User: The target is the flagellar secretion chaperone FliS: MTMNNPYQTYRNNAILTATKEELTLMLYDGALKFCNQSIRALEDKNFELAHQLNMRVQDIIQEFQLSLDDQYEISGSLALLYDYLLRRTIEGNIQKSIEIMEEVRELLKELRDTWKEAMQLAKKKPVAQVVNE

The starting binder is a nanobody: EVQLVESGGGLVQPGGSLRLSCAASGFTTDNYIYSWVRQAPGKGLEWVATIILLIEYIDYVDSVKGRFTISRDNAKKSLYLQMNSLRAEDTAVYYCARGSHLSDPGFYRGQGTLVTVSS

How does it sit?

Reply: It lies against a largely helical surface. Numbering each chain sequentially, binder L54 and I55 in CDR2 meet target L27 and I60, while binder L102 in CDR3 rests against target L23 and F64. All structures and outcomes here are computed, not measured.

User: Binder L54 touches target L27, D59, I60 and E63. Is L54->E beneficial, detrimental or neutral?

Reply: Strongly detrimental, by prediction. No reliable pose emerges. Glutamate probably suits neither the hydrophobic neighbours nor the acidic ones.

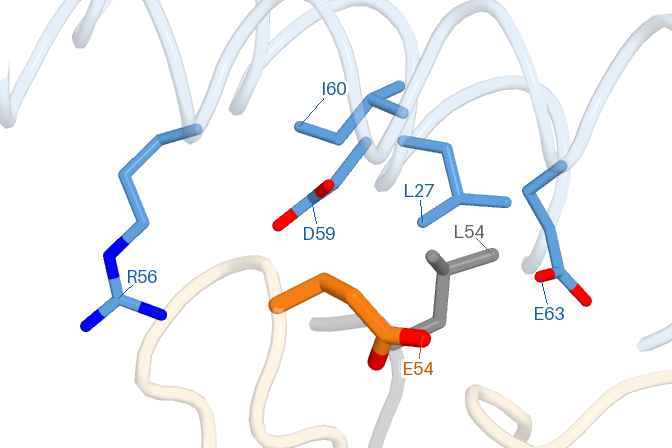
L54->E, with the old side chain gray, the new orange, and target L27, R56, D59, I60 and E63 blue. The close-ups each come from a single predicted structure, whose polar contacts are dashed; some don't hold up in repeat predictions, and the text doesn't count them.

User: Binder I55 contacts target M26, L27, G30 and I60, and binder F107 contacts target L16. Does I55->M with F107->S improve on the running best?

Reply: No, it's a large predicted step backward. The pose is uncertain, and either edit could disrupt hydrophobic packing.

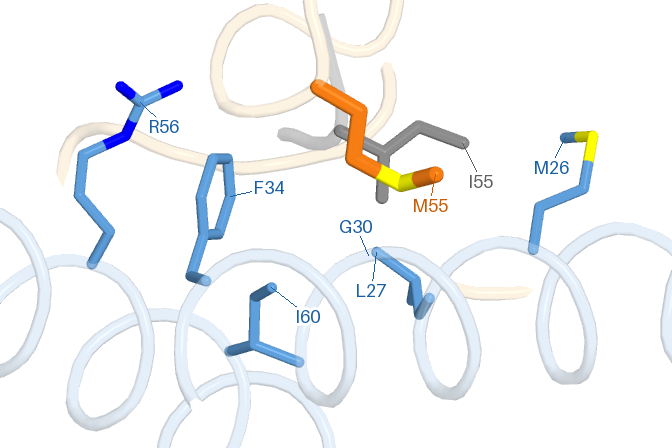
I55->M beside target M26, L27, G30 and I60.

User: What happens to binding with L54->H and I55->V, where both old residues touch target L27 and I60?

Reply: It's predicted to fall sharply. The binder finds no dependable placement, perhaps because polar histidine and shorter valine fit this patch poorly.

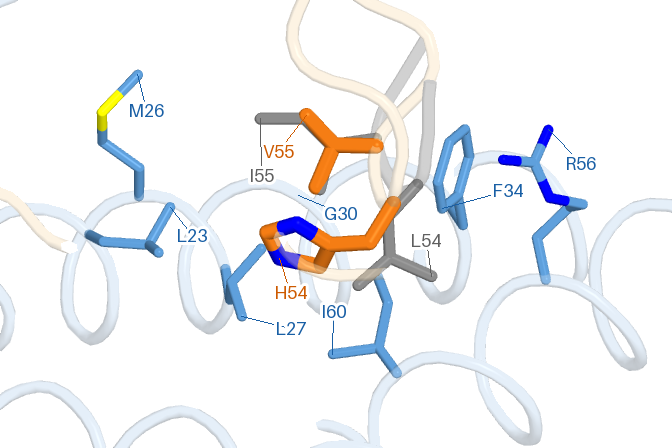
L54->H and I55->V laid onto the earlier pose, near target M26, L27 and I60.

User: Binder G99 only grazes target L16. How would you label G99->R?

Reply: Beneficial in the model, and carried forward. Arginine hydrogen-bonds to the backbone of target I15 and A18 and lies against target L23, plausibly anchoring CDR3 where glycine cannot reach. The pose also shifts, bringing CDR2 against target Y7.

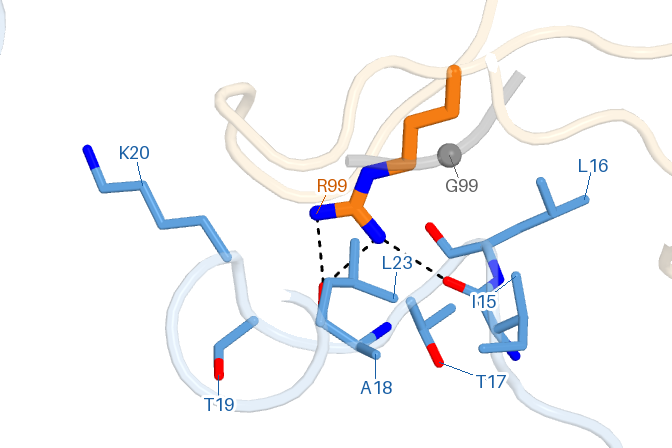
G99->R beside target I15, L16, A18 and L23.

User: Binder E56 forms a salt bridge with target R56, and binder H101 hydrogen-bonds to target E63. Is E56->D with H101->L an improvement?

Reply: Yes, a predicted improvement, and both edits stay. Aspartate keeps the salt bridge, while leucine touches target E63 without the hydrogen bond. Neighbouring binder L102 gains packing against target K20, L23 and L27, which may explain the pair's benefit.

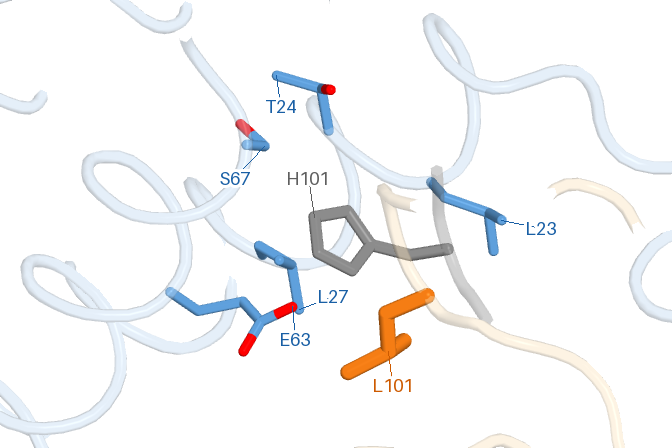
H101->L near target L23, L27 and E63.

User: Binder L53's backbone bonds to target R56, while binder S100 has no lasting contact. What happens with L53->S and S100->G?

Reply: Predicted binding goes up, making this the running best. The backbone bond survives, and binder S103 gains contacts with target E63 and L66. Glycine's flexibility might let CDR3 settle, though neither edit is tested alone.

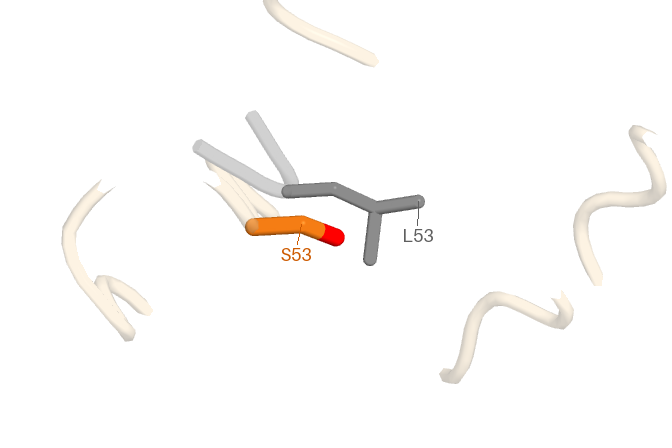
L53->S, with no target residue close enough to draw.

User: Binder N31 hydrogen-bonds to target E63, and binder I52 brushes target I15 and M26. Which label fits N31->M with I52->Y?

Reply: Severely detrimental, as modelled. Methionine loses the hydrogen bond, tyrosine reaches target I15, L23 and L27, and the pose shifts. The lost bond or the ring's bulk could be responsible.

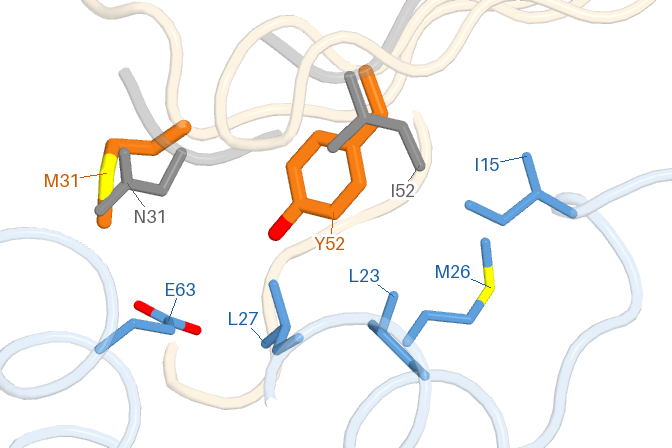
N31->M and I52->Y with target I15, L23, L27 and E63.

User: Binder R99 bonds to the target backbone, and binder L102 nestles among target L23, L27, F64 and their neighbours. Is R99->S with L102->S an improvement?

Reply: No, it's predicted to be far worse. Binder S99 holds no stable contact, and binder S102 touches only target S67. Serine seems too short for either role.

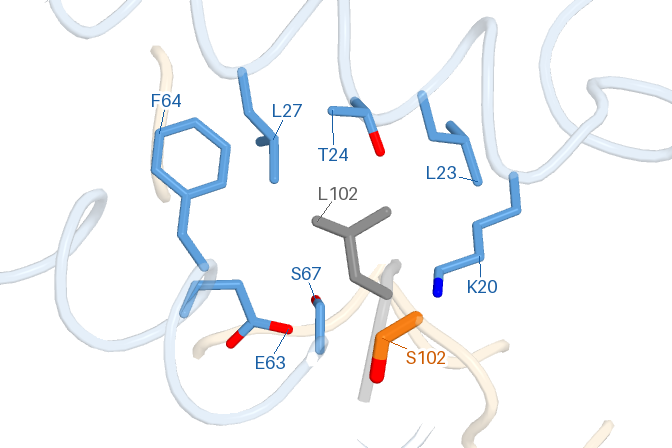
L102->S amid target L23, L27, F64 and S67.

User: What happens with L54->H and L102->M, replacing leucines that both touch target E63?

Reply: Expected binding drops steeply. Histidine loses target E63, while methionine loses target F64 and the position's backbone hydrogen bonds. Leucine's branched shape may matter at either site.

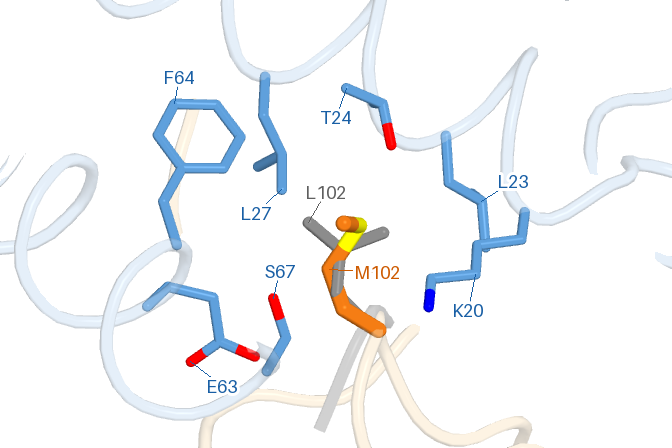
L102->M amid target K20, L27, E63 and F64.

User: Binder Y57 rests on target I15 and M26, and binder L101 skims target L23, L27 and E63. How would you label Y57->R with L101->S?

Reply: Detrimental, by prediction. Arginine retains only target I15, serine hardly reaches the target, and binder N31 loses its hydrogen bond. Reduced hydrophobic coverage is a plausible cause.

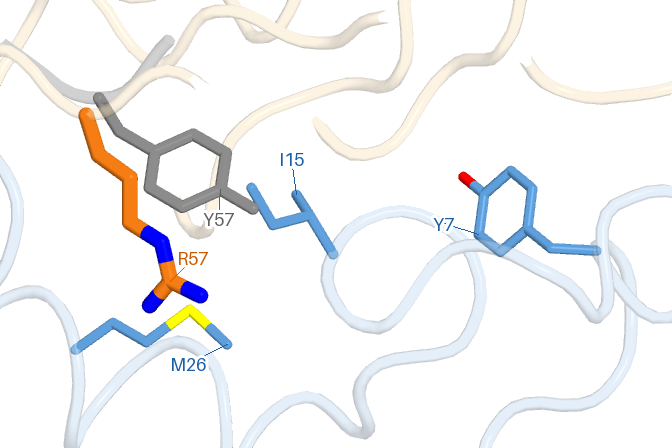
Y57->R near target Y7, I15 and M26.

User: Binder Y34 makes no persistent target contact. Does Y34->D improve on the running best?

Reply: Yes, the model favors it, and it's carried forward. Aspartate makes no persistent contact either. Binder I52 gains packing against target I15, but the contacts don't clearly explain the benefit.

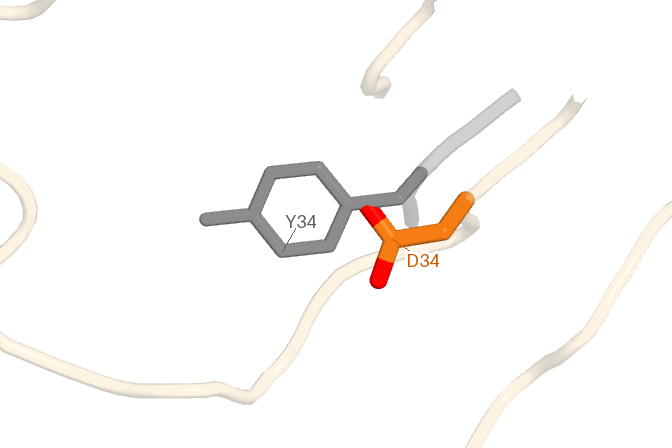
Y34->D, with no target residue near enough to show.

User: What happens with L54->V, shortening the side chain that meets target L27, D59, I60 and E63?

Reply: Computed binding goes down. Valine keeps the backbone bond to target R56 but loses the packing, suggesting that this position needs reach as well as hydrophobicity.

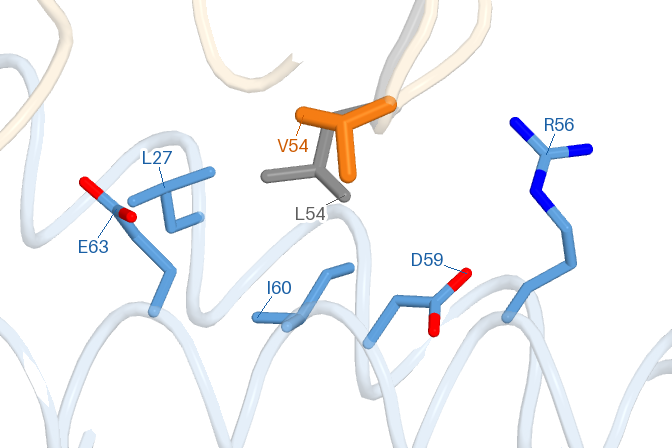
L54->V facing target L27, R56, D59, I60 and E63.

User: Binder Y57 covers target I15 and M26, while binder D104 has no regular partner on the target. Is Y57->S with D104->R beneficial, detrimental or neutral?

Reply: Detrimental, as predicted. Serine only brushes those residues, and arginine finds no steady partner. Losing the aromatic packing may be the cost, though the charge reversal could contribute.

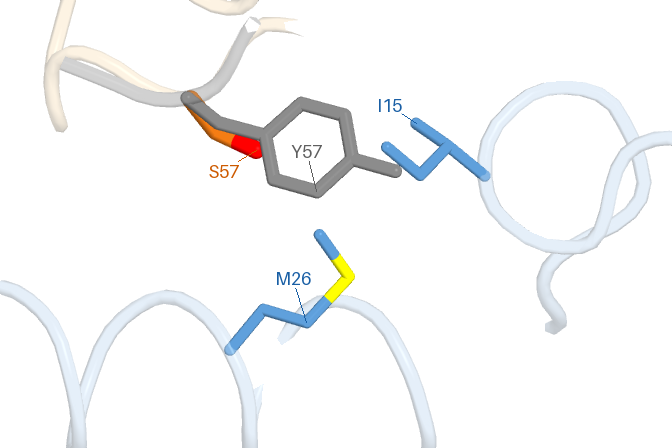
Y57->S beside target I15 and M26.

User: Binder L102 packs against target K20, L23, T24, L27, E63, F64 and S67. Is L102->S alone an improvement?

Reply: No, it's a predicted step backward. Serine keeps only a backbone bond to target E63 and packing against target S67, probably leaving the hydrophobic patch uncovered. The larger loss alongside R99->S hints that arginine matters too, although that variant lacks Y34->D.

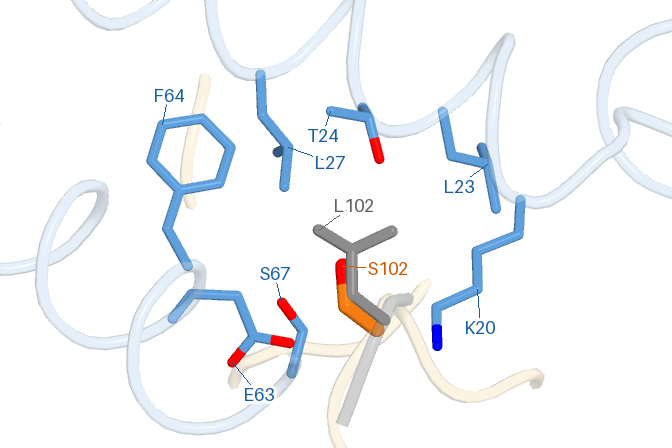
L102->S with target L23, L27, E63, F64 and S67.

User: What happens with L54->Y, putting a ring where leucine meets target L27, D59, I60 and E63?

Reply: Modelled binding falls a long way. Tyrosine keeps those contacts and adds a hydrogen bond to target D59's backbone, but binder T50 and I52 lose target I15. Accommodating the ring may loosen packing elsewhere.

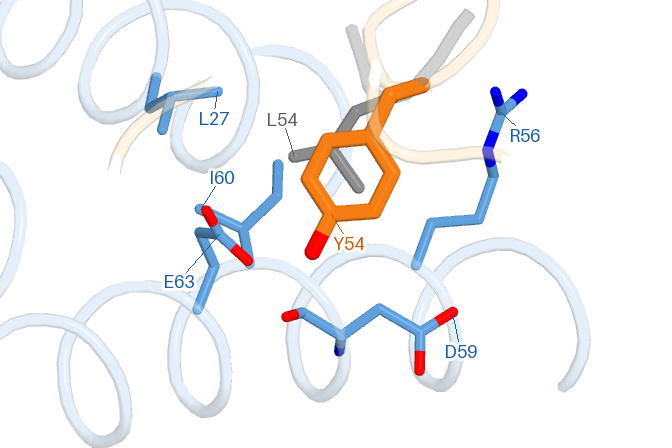
L54->Y facing target L27, D59, I60 and E63.

User: Binder I33 leans on target L23. Which label fits I33->S?

Reply: Neutral in the prediction, so the running best stands. Serine gives up that packing and just grazes target I15, suggesting the contact is dispensable.

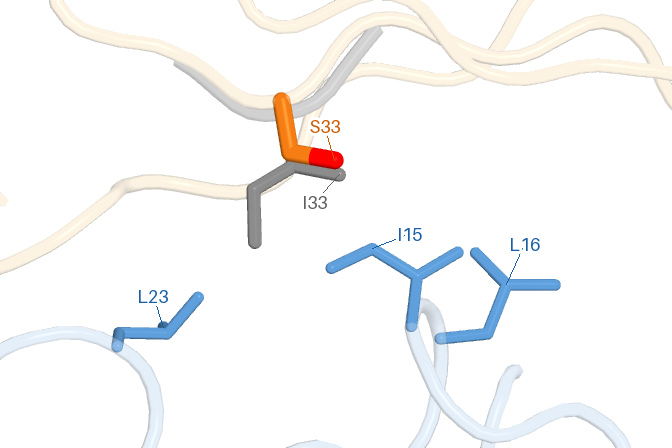
I33->S near target I15, L16 and L23.

User: Binder N31 bonds to target E63, and binder L102 covers the patch around target L27 and F64. Is N31->V with L102->Q an improvement?

Reply: No, it's a major predicted setback. Valine cannot make the side-chain hydrogen bond, and glutamine packs only against target E63 and L66. Each edit plausibly mismatches the polarity of its site.

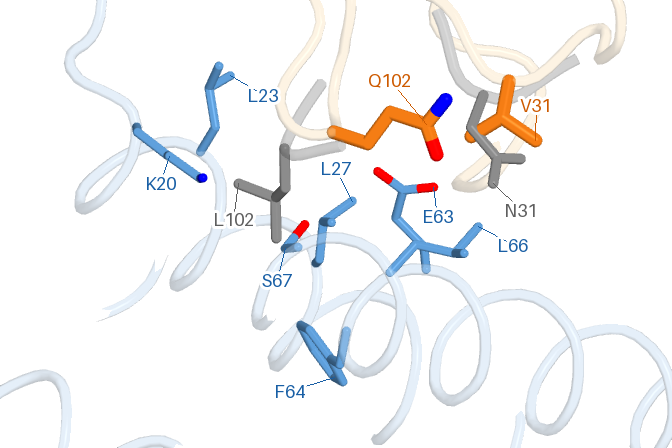
N31->V and L102->Q with target L27, E63, F64 and L66.

User: What happens with I33->F, enlarging the residue against target L23?

Reply: Binding is expected to go down. Phenylalanine touches target Y7, I15, L16 and L23, but binder R99 loses its bonds to the backbone of target I15 and L16. The ring probably crowds out more useful interactions.

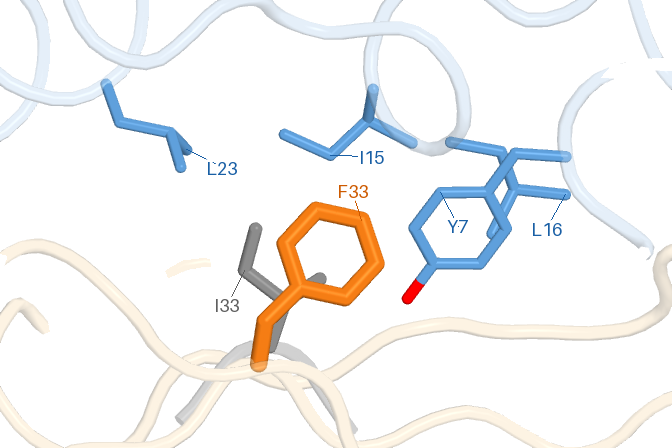
I33->F among target Y7, I15, L16 and L23.

User: Which variant is best overall?

Reply: The one combining Y34->D, L53->S, E56->D, G99->R, S100->G and H101->L. It has a confidently modelled interface and is predicted to bind far better than the start: EVQLVESGGGLVQPGGSLRLSCAASGFTTDNYIDSWVRQAPGKGLEWVATIISLIDYIDYVDSVKGRFTISRDNAKKSLYLQMNSLRAEDTAVYYCARRGLLSDPGFYRGQGTLVTVSS

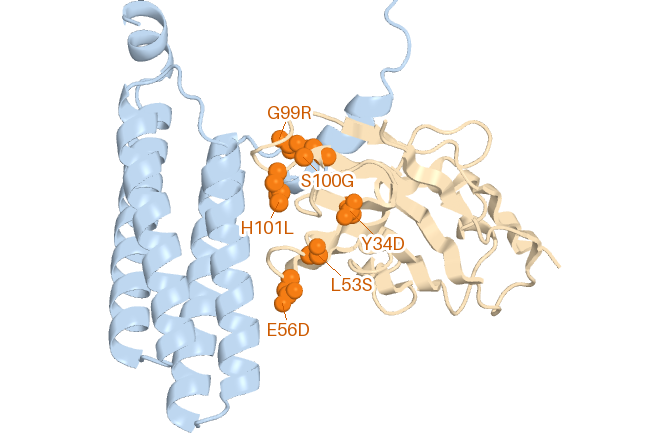
The final complex, target pale blue and binder pale orange, with side chains that differ from the start as orange spheres.

User: What does this target want from a binder?

Reply: The predictions favor leucine at binder positions 54 and 102, covering the hydrophobic surface around target L23, L27, I60 and F64, and arginine at binder 99 to reach the target backbone. With evidence only from paired edits, they also favor hydrophobic binder I55 and Y57, binder N31 bonding to target E63, and an acid at binder 56 facing target R56. Aspartate is preferred to tyrosine at binder 34, for unclear reasons.

They disfavor shorter, charged or aromatic replacements at binder 54, polar ones at binder 102, and a bulky ring at binder 33. Added contacts seem not to pay when they disturb the rest of the interface.